Changing an antibody against ribosomal protein eS17

The target is the small ribosomal subunit protein eS17 from DPANN archaea: MGRIKQTYLKRIANELLEKYKVEFSKDFQKNKEKVQELSTVKSKSIRNKIAGYITKVMKRDATEVI

The starting binder is an antibody Fv, with heavy and light variable domains: VH: EVQLQQSGAEIVRSGASVKLSCAASGFTITNYRMHWVKQRPEQGLEWIGWILAGEGKTAYAPKFQGKATMTADTSSNTAYLQLSRLTSEDTAVYFCNGAYPNSINFGMLYWGQGTTLTVSS VL: DVLMTQTPLSLPVSLGDQASISCRSSQSYSIGLKPPLPEWYLQKPGQSPKLLIYKTSNRFSGVPDRFSGSGSGTDFTLKISRVEAEDLGVYYCFQNFGNESTFGGGTKLEIK

Here is the predicted structure of the unmutated complex.
């Protein structure tokens, strides 16, 4: 159950990043709002985890561009 | 009253660059997603891209990557479209418009009158 | 690339006729994502485009109720129940796909 839920979260987050990367930023609160706007996920807890994953990816990518 | 006033017609030589302007009144461009749209003579609309001036974000259609550069000046409430290495393919009317920034579900609400660009040999 | 396929390209009508314009998106969406909802624009000769419909079926302020939008998934339709002379022009569907957005090819509504 938990493993399947983590896979589901990462698939949604990765597709959001693929299609909407320019909409996201390094700001977790802004990313949280954008995840709510762009997804059908109703659970706030799950949306927060998706936004956290996206924020981590956005911070990592910016560091690699140095 | 909301208005987008675009700069006047331009005739520019092939190979040169041009910068078109779109001055907003009645709203603050940092609160909107500003789009640019191209229309060649007797042809359809082509989406160039959008700019979120408040966040410094842009997106471009693949066809316009490297051709178009969108910028904005928040102090003058004006959006800009720069087109480089002009060819006859760039002869068109260019529209700016404003849409709400947070939703892929709201339309391009306010349209400028268009700027006619003619690229001469 | 994302495509919006609009049909027909030309739609000749008599005044008072019903008109129907179709738009199909090439983009698919996984479970958990909201698809972007299409918009419809009218461009009359010599004018800038104007928003008619947003979110598939919502008429913009001042748009007559003879205009209606419908559809789901990838297939969308704009209908005009009784065409008037002021309705003539080119109709465009549009979707914002985040990193990339696109217009349909346009449908010219003209008197036959």

The site is mostly helical, running from the target's Tyr8 to Glu23 and from Lys30 to Leu38, with Phe24, Ser39 and Thr40 in loops. It mixes charged side chains with greasy ones such as Ile12, Leu16 and Leu38. Numbering runs sequentially along each chain, without an antibody numbering scheme. All structures and effects here come from comparing computer predictions, and none has been measured.

The first variant makes the light-chain swaps p.Ser30Lys and p.Leu33Asp in CDR-L1, and is predicted to be severely harmful. Ser30 originally hydrogen bonds to the target's Glu15, while Leu33 rests against its Ile12, Glu15 and Leu16. The model cannot place the variant reliably. A carboxylate would plausibly suit that greasy patch and its neighbouring acid poorly, though either swap could be responsible.

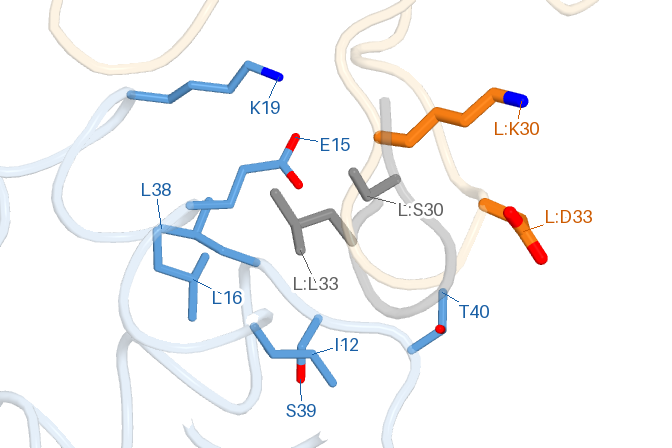
Light-chain p.Leu33Asp and p.Ser30Lys laid onto the earlier pose near target Ile12, Glu15 and Leu16, with old side chains gray, new ones orange and target residues blue. Throughout, dashed lines are the polar contacts of just the one model drawn; a bond that most other predictions lack is treated as absent in the text.

With heavy-chain p.Arg33Thr and light-chain p.Phe97Leu, predicted affinity falls sharply. Arg33, in CDR-H1, forms a salt bridge with the target's Glu23, despite lying near the like charge of its Lys34. Threonine is short and uncharged, and keeps no lasting contact. Light-chain position 97 only grazes the target with either residue, so the lost bridge is the likelier cause.

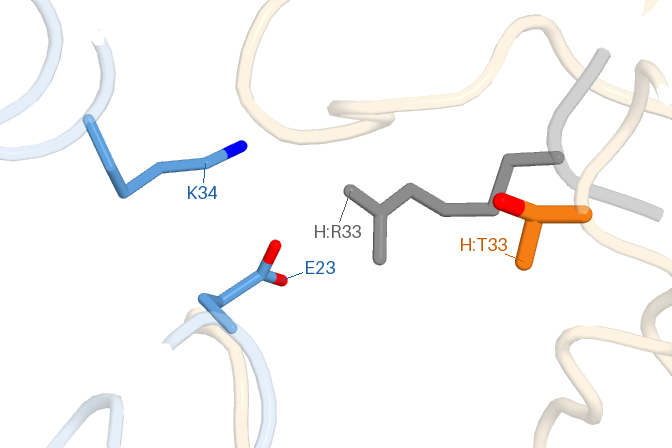
Heavy-chain p.Arg33Thr with target Glu23 and Lys34.

Light-chain p.Ser30Thr, p.Gly32Met and p.Lys34Gln together are predicted to be deleterious. Thr30 keeps a hydrogen bond to the target's Glu15 but lacks serine's backbone bond. Met32 reaches the target's Arg11 and Ile12, while light-chain Leu33 shifts from Ile12 toward Lys19. Gln34 preserves lysine's contacts with the target's Leu38 and Ser39. These mixed changes single out no culprit.

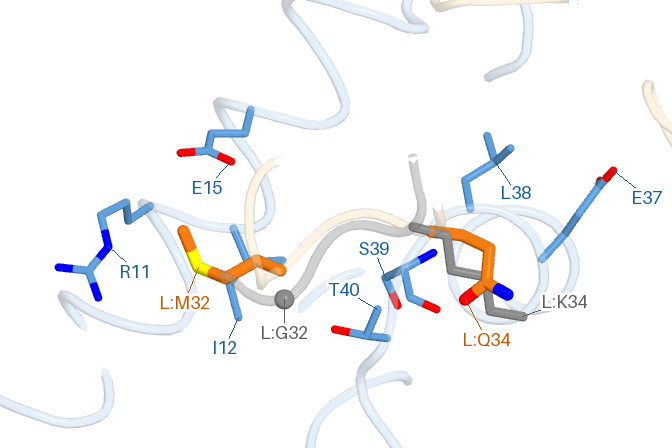
Light-chain p.Gly32Met and p.Lys34Gln with target Arg11, Ile12, Leu38 and Ser39.

A variant with light-chain p.Leu33His and p.Lys34His is much less likely to bind, by the model. No trustworthy pose emerges. The original residues cover the target's Leu16 and Leu38, and rigid, polar rings may be poor substitutes for their flexible hydrocarbon chains.

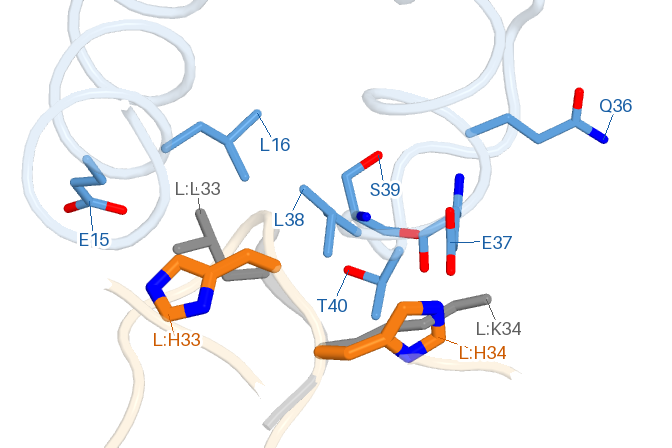
Light-chain p.Lys34His and p.Leu33His with target Glu15, Leu16, Leu38 and Ser39.

Combining heavy-chain p.Asn102His with light-chain p.Gly32Phe is predicted to be beneficial. Phe32 retains glycine's backbone hydrogen bonds to the target's Thr40 and lays a ring against its Tyr8, Arg11 and Ile12. Heavy-chain position 102, in CDR-H3, stays at the fringe of the interface. The newly covered surface probably explains the gain, although the swaps are not tested apart. Both enter the running best.

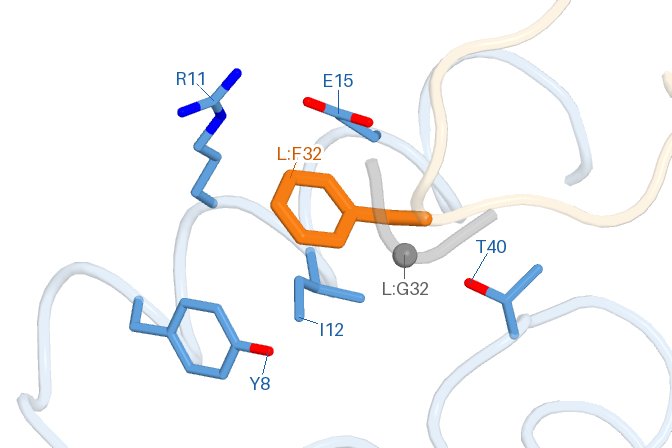
Light-chain p.Gly32Phe with target Tyr8, Arg11, Ile12 and Thr40.

Heavy-chain p.Ser103Gly, joined by light-chain p.Gln27Tyr and p.Ile31His, is predicted to be neutral. Glycine gives up serine's hydrogen bond to the target's Glu37, apparently at little cost. Tyr27 finds no stable partner, and His31 keeps the bond to the target's Thr40, which uses the binder's backbone. The running best stands.

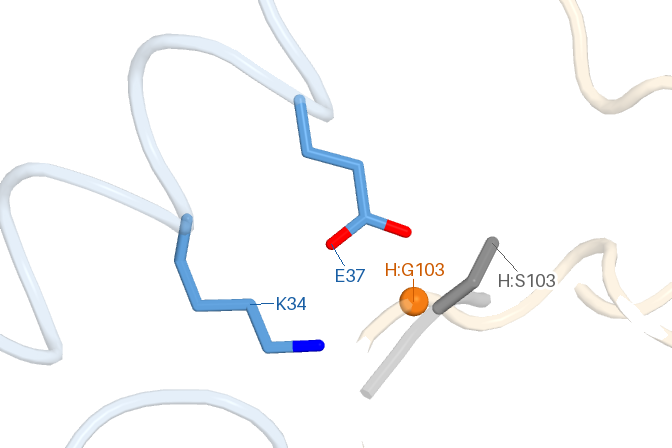
Heavy-chain p.Ser103Gly with target Lys34 and Glu37.

Next come heavy-chain p.Ala59Ser and light-chain p.Phe32Thr, and predicted affinity falls. Thr32 gains a hydrogen bond to the target's Glu15 and still meets Ile12, but cannot reach Tyr8 or Arg11. Ser59, in CDR-H2, loses alanine's contact with the target's Val22. Both swaps trade nonpolar contact for a hydroxyl group, which may account for the decline.

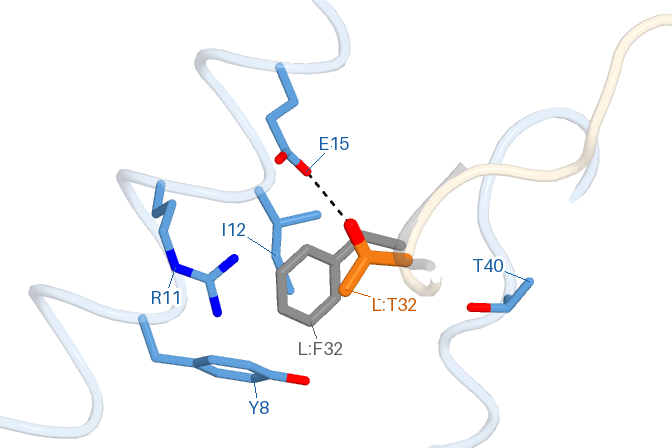
Light-chain p.Phe32Thr with target Tyr8, Arg11, Ile12 and Glu15.

The variant carrying heavy-chain p.His102Tyr with light-chain p.Tyr29Trp and p.Phe32Leu is predicted to be harmful. Tyr102 adds a backbone hydrogen bond to the target's Lys34, and Trp29 makes fuller contact with its Tyr20. Leu32, however, holds Ile12 while letting go of Tyr8 and Arg11. This suggests that light-chain position 32 needs a ring's breadth as well as a greasy surface.

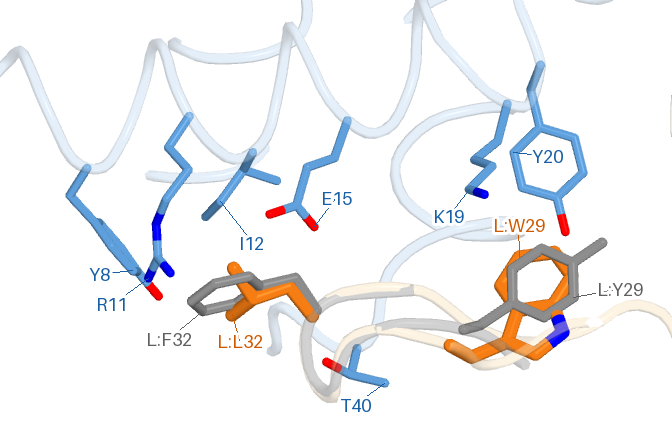
Light-chain p.Phe32Leu and p.Tyr29Trp with target Tyr8, Arg11, Ile12 and Tyr20.

Light-chain p.Leu33Phe and p.Pro35Arg are predicted to be harmless, with no gain over the running best. Phe33 lies against the target's Glu15, Leu16 and Lys19 just as leucine does, and neither residue at position 35 engages the target. Position 33 seems to accept a larger side chain if it stays hydrophobic.

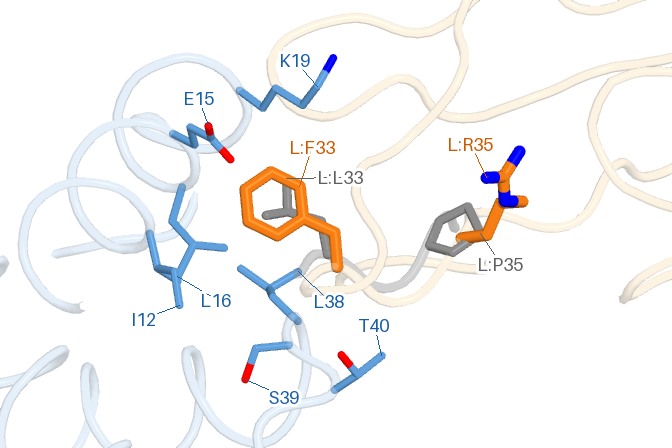
Light-chain p.Leu33Phe and p.Pro35Arg with target Glu15, Leu16 and Lys19.

Pairing heavy-chain p.Glu55Tyr with light-chain p.Phe32Gln makes binding less likely, by the model. Tyr55 leans on the target's Lys30, which glutamate only brushes. Gln32 hydrogen bonds to the target's Arg11 and still touches Ile12, but leaves Tyr8 uncovered. Again, a polar bond appears not to repay the missing ring, though the heavy-chain swap may contribute.

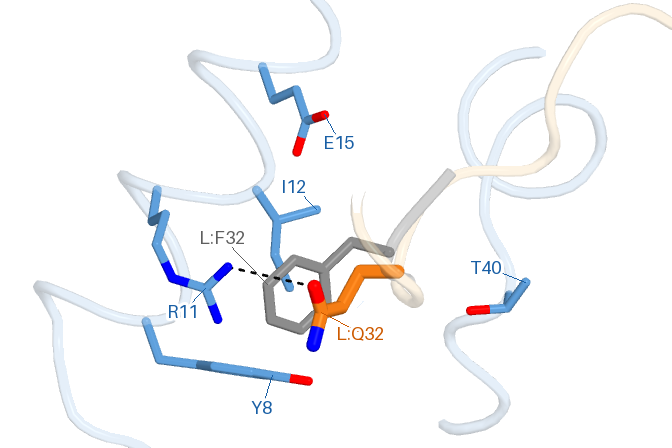
Light-chain p.Phe32Gln with target Tyr8, Arg11 and Ile12.

With light-chain p.Tyr29Pro and p.Asn99Ser, predicted affinity holds about level. Asn99, in CDR-L3, hydrogen bonds to the backbone of the target's Glu18, Lys19, Lys21 and Val22, and serine loses all of this. Pro29 gives up only a faint contact. Light-chain Phe97 settles against the target's Lys19 and Tyr20 and may compensate, but the contacts do not fully explain the tolerance. Neither swap is kept.

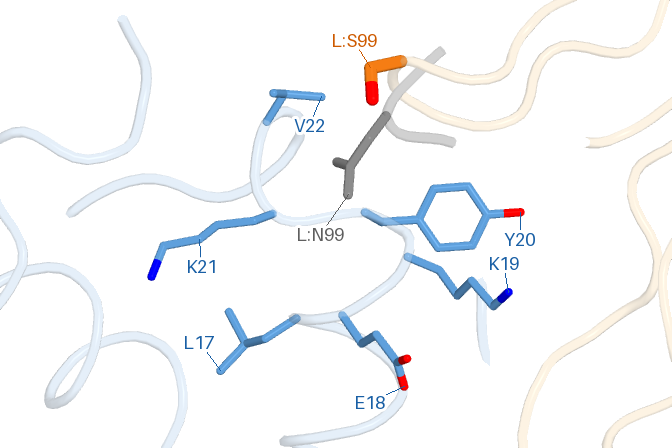
Light-chain p.Asn99Ser with target Glu18, Lys19, Lys21 and Val22.

Heavy-chain p.Arg33Leu, together with light-chain p.Ser28Gly and p.Ser30Gly, is predicted to be strongly deleterious. Leucine cannot form the salt bridge to the target's Glu23, and Gly30 loses the hydrogen bond to its Glu15. The glycines may also loosen CDR-L1. Both variants that remove heavy-chain Arg33 fare very poorly, which points to the bridge without isolating it.

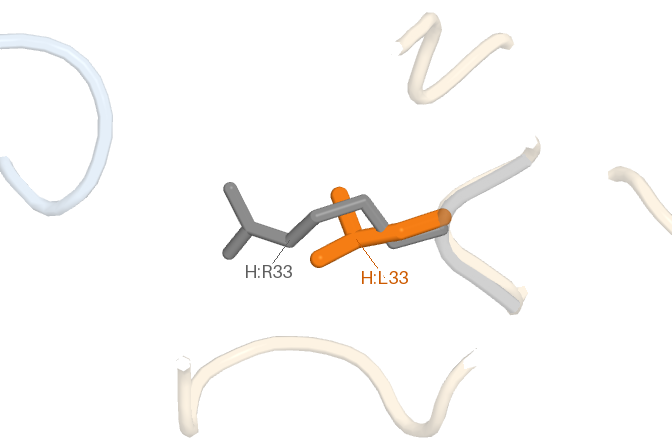
Heavy-chain p.Arg33Leu, with the old binder laid onto the new pose and no target residue near enough to draw.

For heavy-chain p.Lys57Leu and p.Ile104Arg with light-chain p.Lys34Asp, predicted affinity falls steeply. Leu57 drops lysine's hydrogen bonds to the target backbone from Val22 to Phe24. Arg104 still meets the target's Leu38 but loses isoleucine's contacts with Tyr20 and Glu23. Asp34 keeps only the backbone bond to Leu38, no longer lying along Leu38, Ser39 and Thr40, and brings a negative charge near the target's Glu37. Any of these changes could matter.

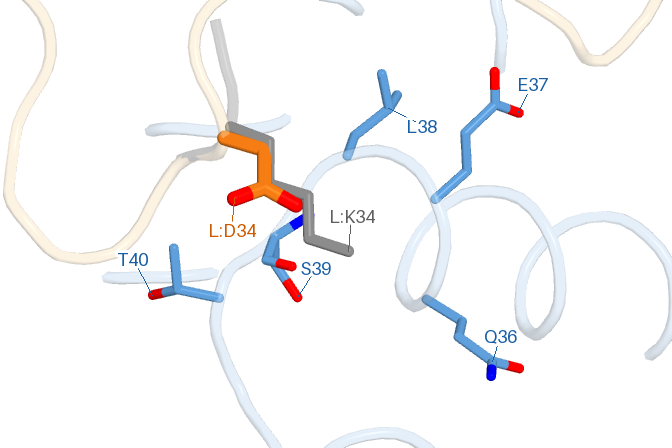
Light-chain p.Lys34Asp with target Glu37, Leu38, Ser39 and Thr40.

Heavy-chain p.Ser103Thr and light-chain p.Ile31Leu are predicted to be neutral. Threonine preserves the hydrogen bond to the target's Glu37, and leucine preserves the backbone bond to its Thr40. These conservative swaps do the same jobs as before and are not carried forward.

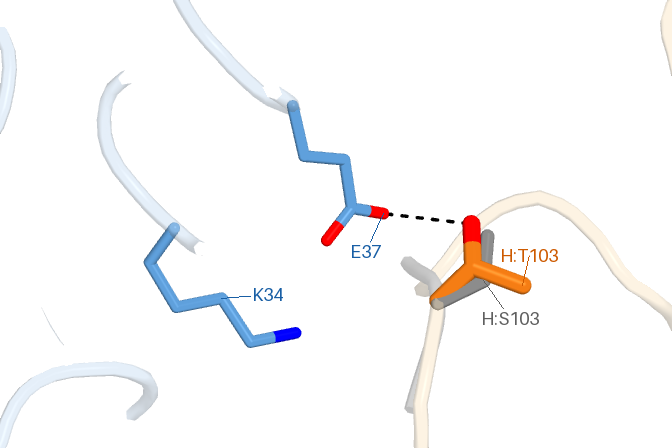
Heavy-chain p.Ser103Thr with target Lys34 and Glu37.

A variant combining heavy-chain p.Lys57Leu with light-chain p.Ile31Pro and p.Phe97Leu is predicted to be helpful. Leu57 exchanges lysine's hydrogen bonds for contact with the target's Glu23, which heavy-chain Trp50 now also meets, and heavy-chain Glu55 gains a salt bridge to the target's Lys34. Pro31 keeps the bond to the target's Thr40 and may stiffen CDR-L1, while Leu97 remains peripheral. Credit cannot be divided, and all three swaps join the running best. The earlier steep drops involving Leu57 or Leu97 probably owe more to their companion swaps.

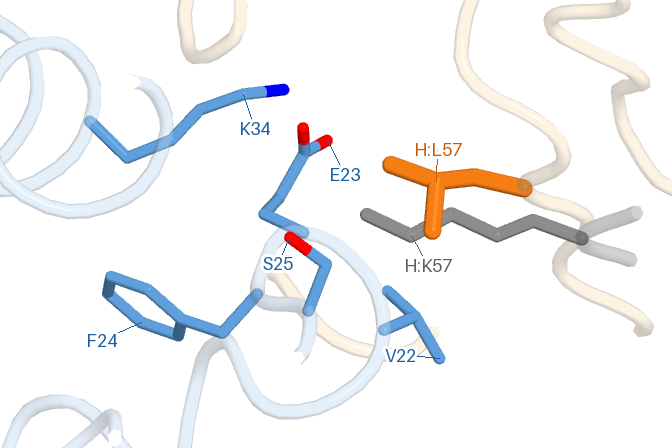
Heavy-chain p.Lys57Leu with target Val22, Glu23, Phe24 and Lys34.

Heavy-chain p.Thr28Ser and light-chain p.Pro38Leu leave predicted affinity essentially unchanged. Neither position holds the target before or after. The recently gained contacts with the target's Glu23 and Lys34 vanish without evident cost, so they are a doubtful explanation for the preceding gain.

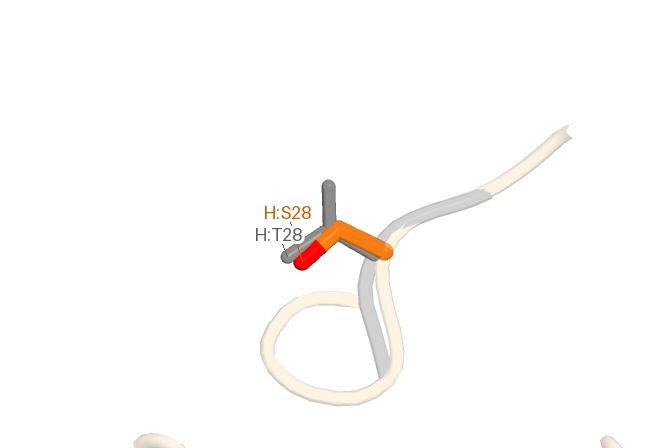
Heavy-chain p.Thr28Ser, with the old binder laid onto the new pose and no target residue within drawing range.

Light-chain p.Leu97Asp and p.Asn99Glu are predicted to be harmful. Asp97 gains a salt bridge to the target's Lys19, but Glu99 loses asparagine's hydrogen bonds and only touches Val22. Since the variant with Ser99 tolerates losing those bonds, the added charge is a likelier problem. A carboxylate cannot donate hydrogen bonds to backbone carbonyls and may be repelled by them.

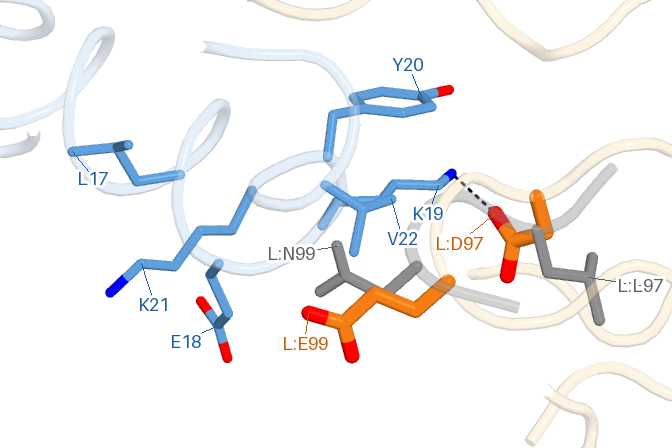
Light-chain p.Asn99Glu and p.Leu97Asp with target Glu18, Lys19, Lys21 and Val22.

Light-chain p.Pro38Leu with p.Asn58Glu is predicted to be neutral. These positions, in CDR-L1 and CDR-L2, have no steady partner on the target with either residue. Heavy-chain contacts shift without a net effect, and the running best stays.

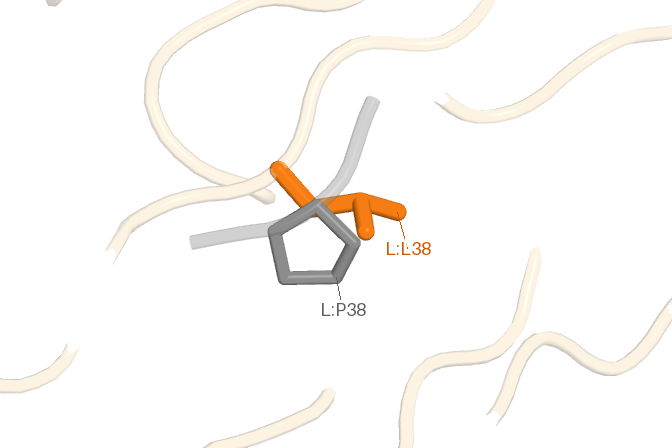
Light-chain p.Pro38Leu, with no target residue close enough to show.

The best design overall carries heavy-chain p.Lys57Leu and p.Asn102His with light-chain p.Ile31Pro, p.Gly32Phe and p.Phe97Leu. It is far more likely to bind than the start, by the model, although confidence in its interface is only moderate.

Its sequence is: VH: EVQLQQSGAEIVRSGASVKLSCAASGFTITNYRMHWVKQRPEQGLEWIGWILAGEGLTAYAPKFQGKATMTADTSSNTAYLQLSRLTSEDTAVYFCNGAYPHSINFGMLYWGQGTTLTVSS VL: DVLMTQTPLSLPVSLGDQASISCRSSQSYSPFLKPPLPEWYLQKPGQSPKLLIYKTSNRFSGVPDRFSGSGSGTDFTLKISRVEAEDLGVYYCFQNLGNESTFGGGTKLEIK

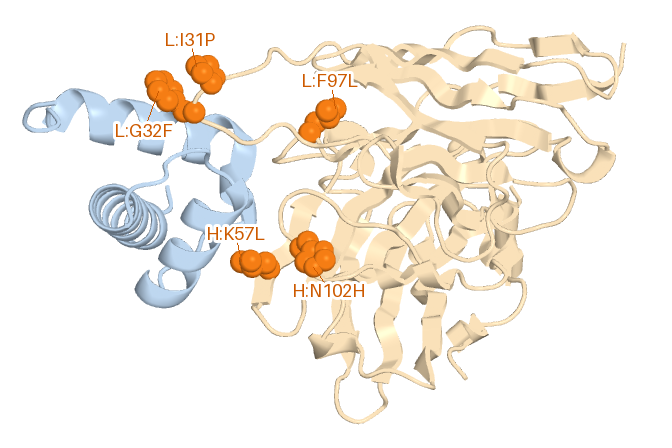
The final complex, with the target pale blue, the binder pale orange and side chains that differ from the start as orange spheres.

For this target, the predictions favor a CDR-L1 that covers nonpolar surface while bonding through its backbone to the target's Leu38 and Thr40. They prefer phenylalanine at light-chain 32, spanning the target's Tyr8, Arg11 and Ile12, and leucine or phenylalanine at light-chain 33, over its Leu16. They also favor retaining light-chain Ser30 by the target's Glu15, light-chain Lys34 and heavy-chain Ile104 around its Leu38, and heavy-chain Arg33 opposite its Glu23. Light-chain 31 and heavy-chain 103 appear more forgiving.

The predictions disfavor smaller or polar replacements for light-chain Phe32, acids or histidines at light-chain 33 and 34, paired acids at light-chain 97 and 99, and removal of heavy-chain Arg33. Because every variant combines swaps, each of these preferences remains an inference.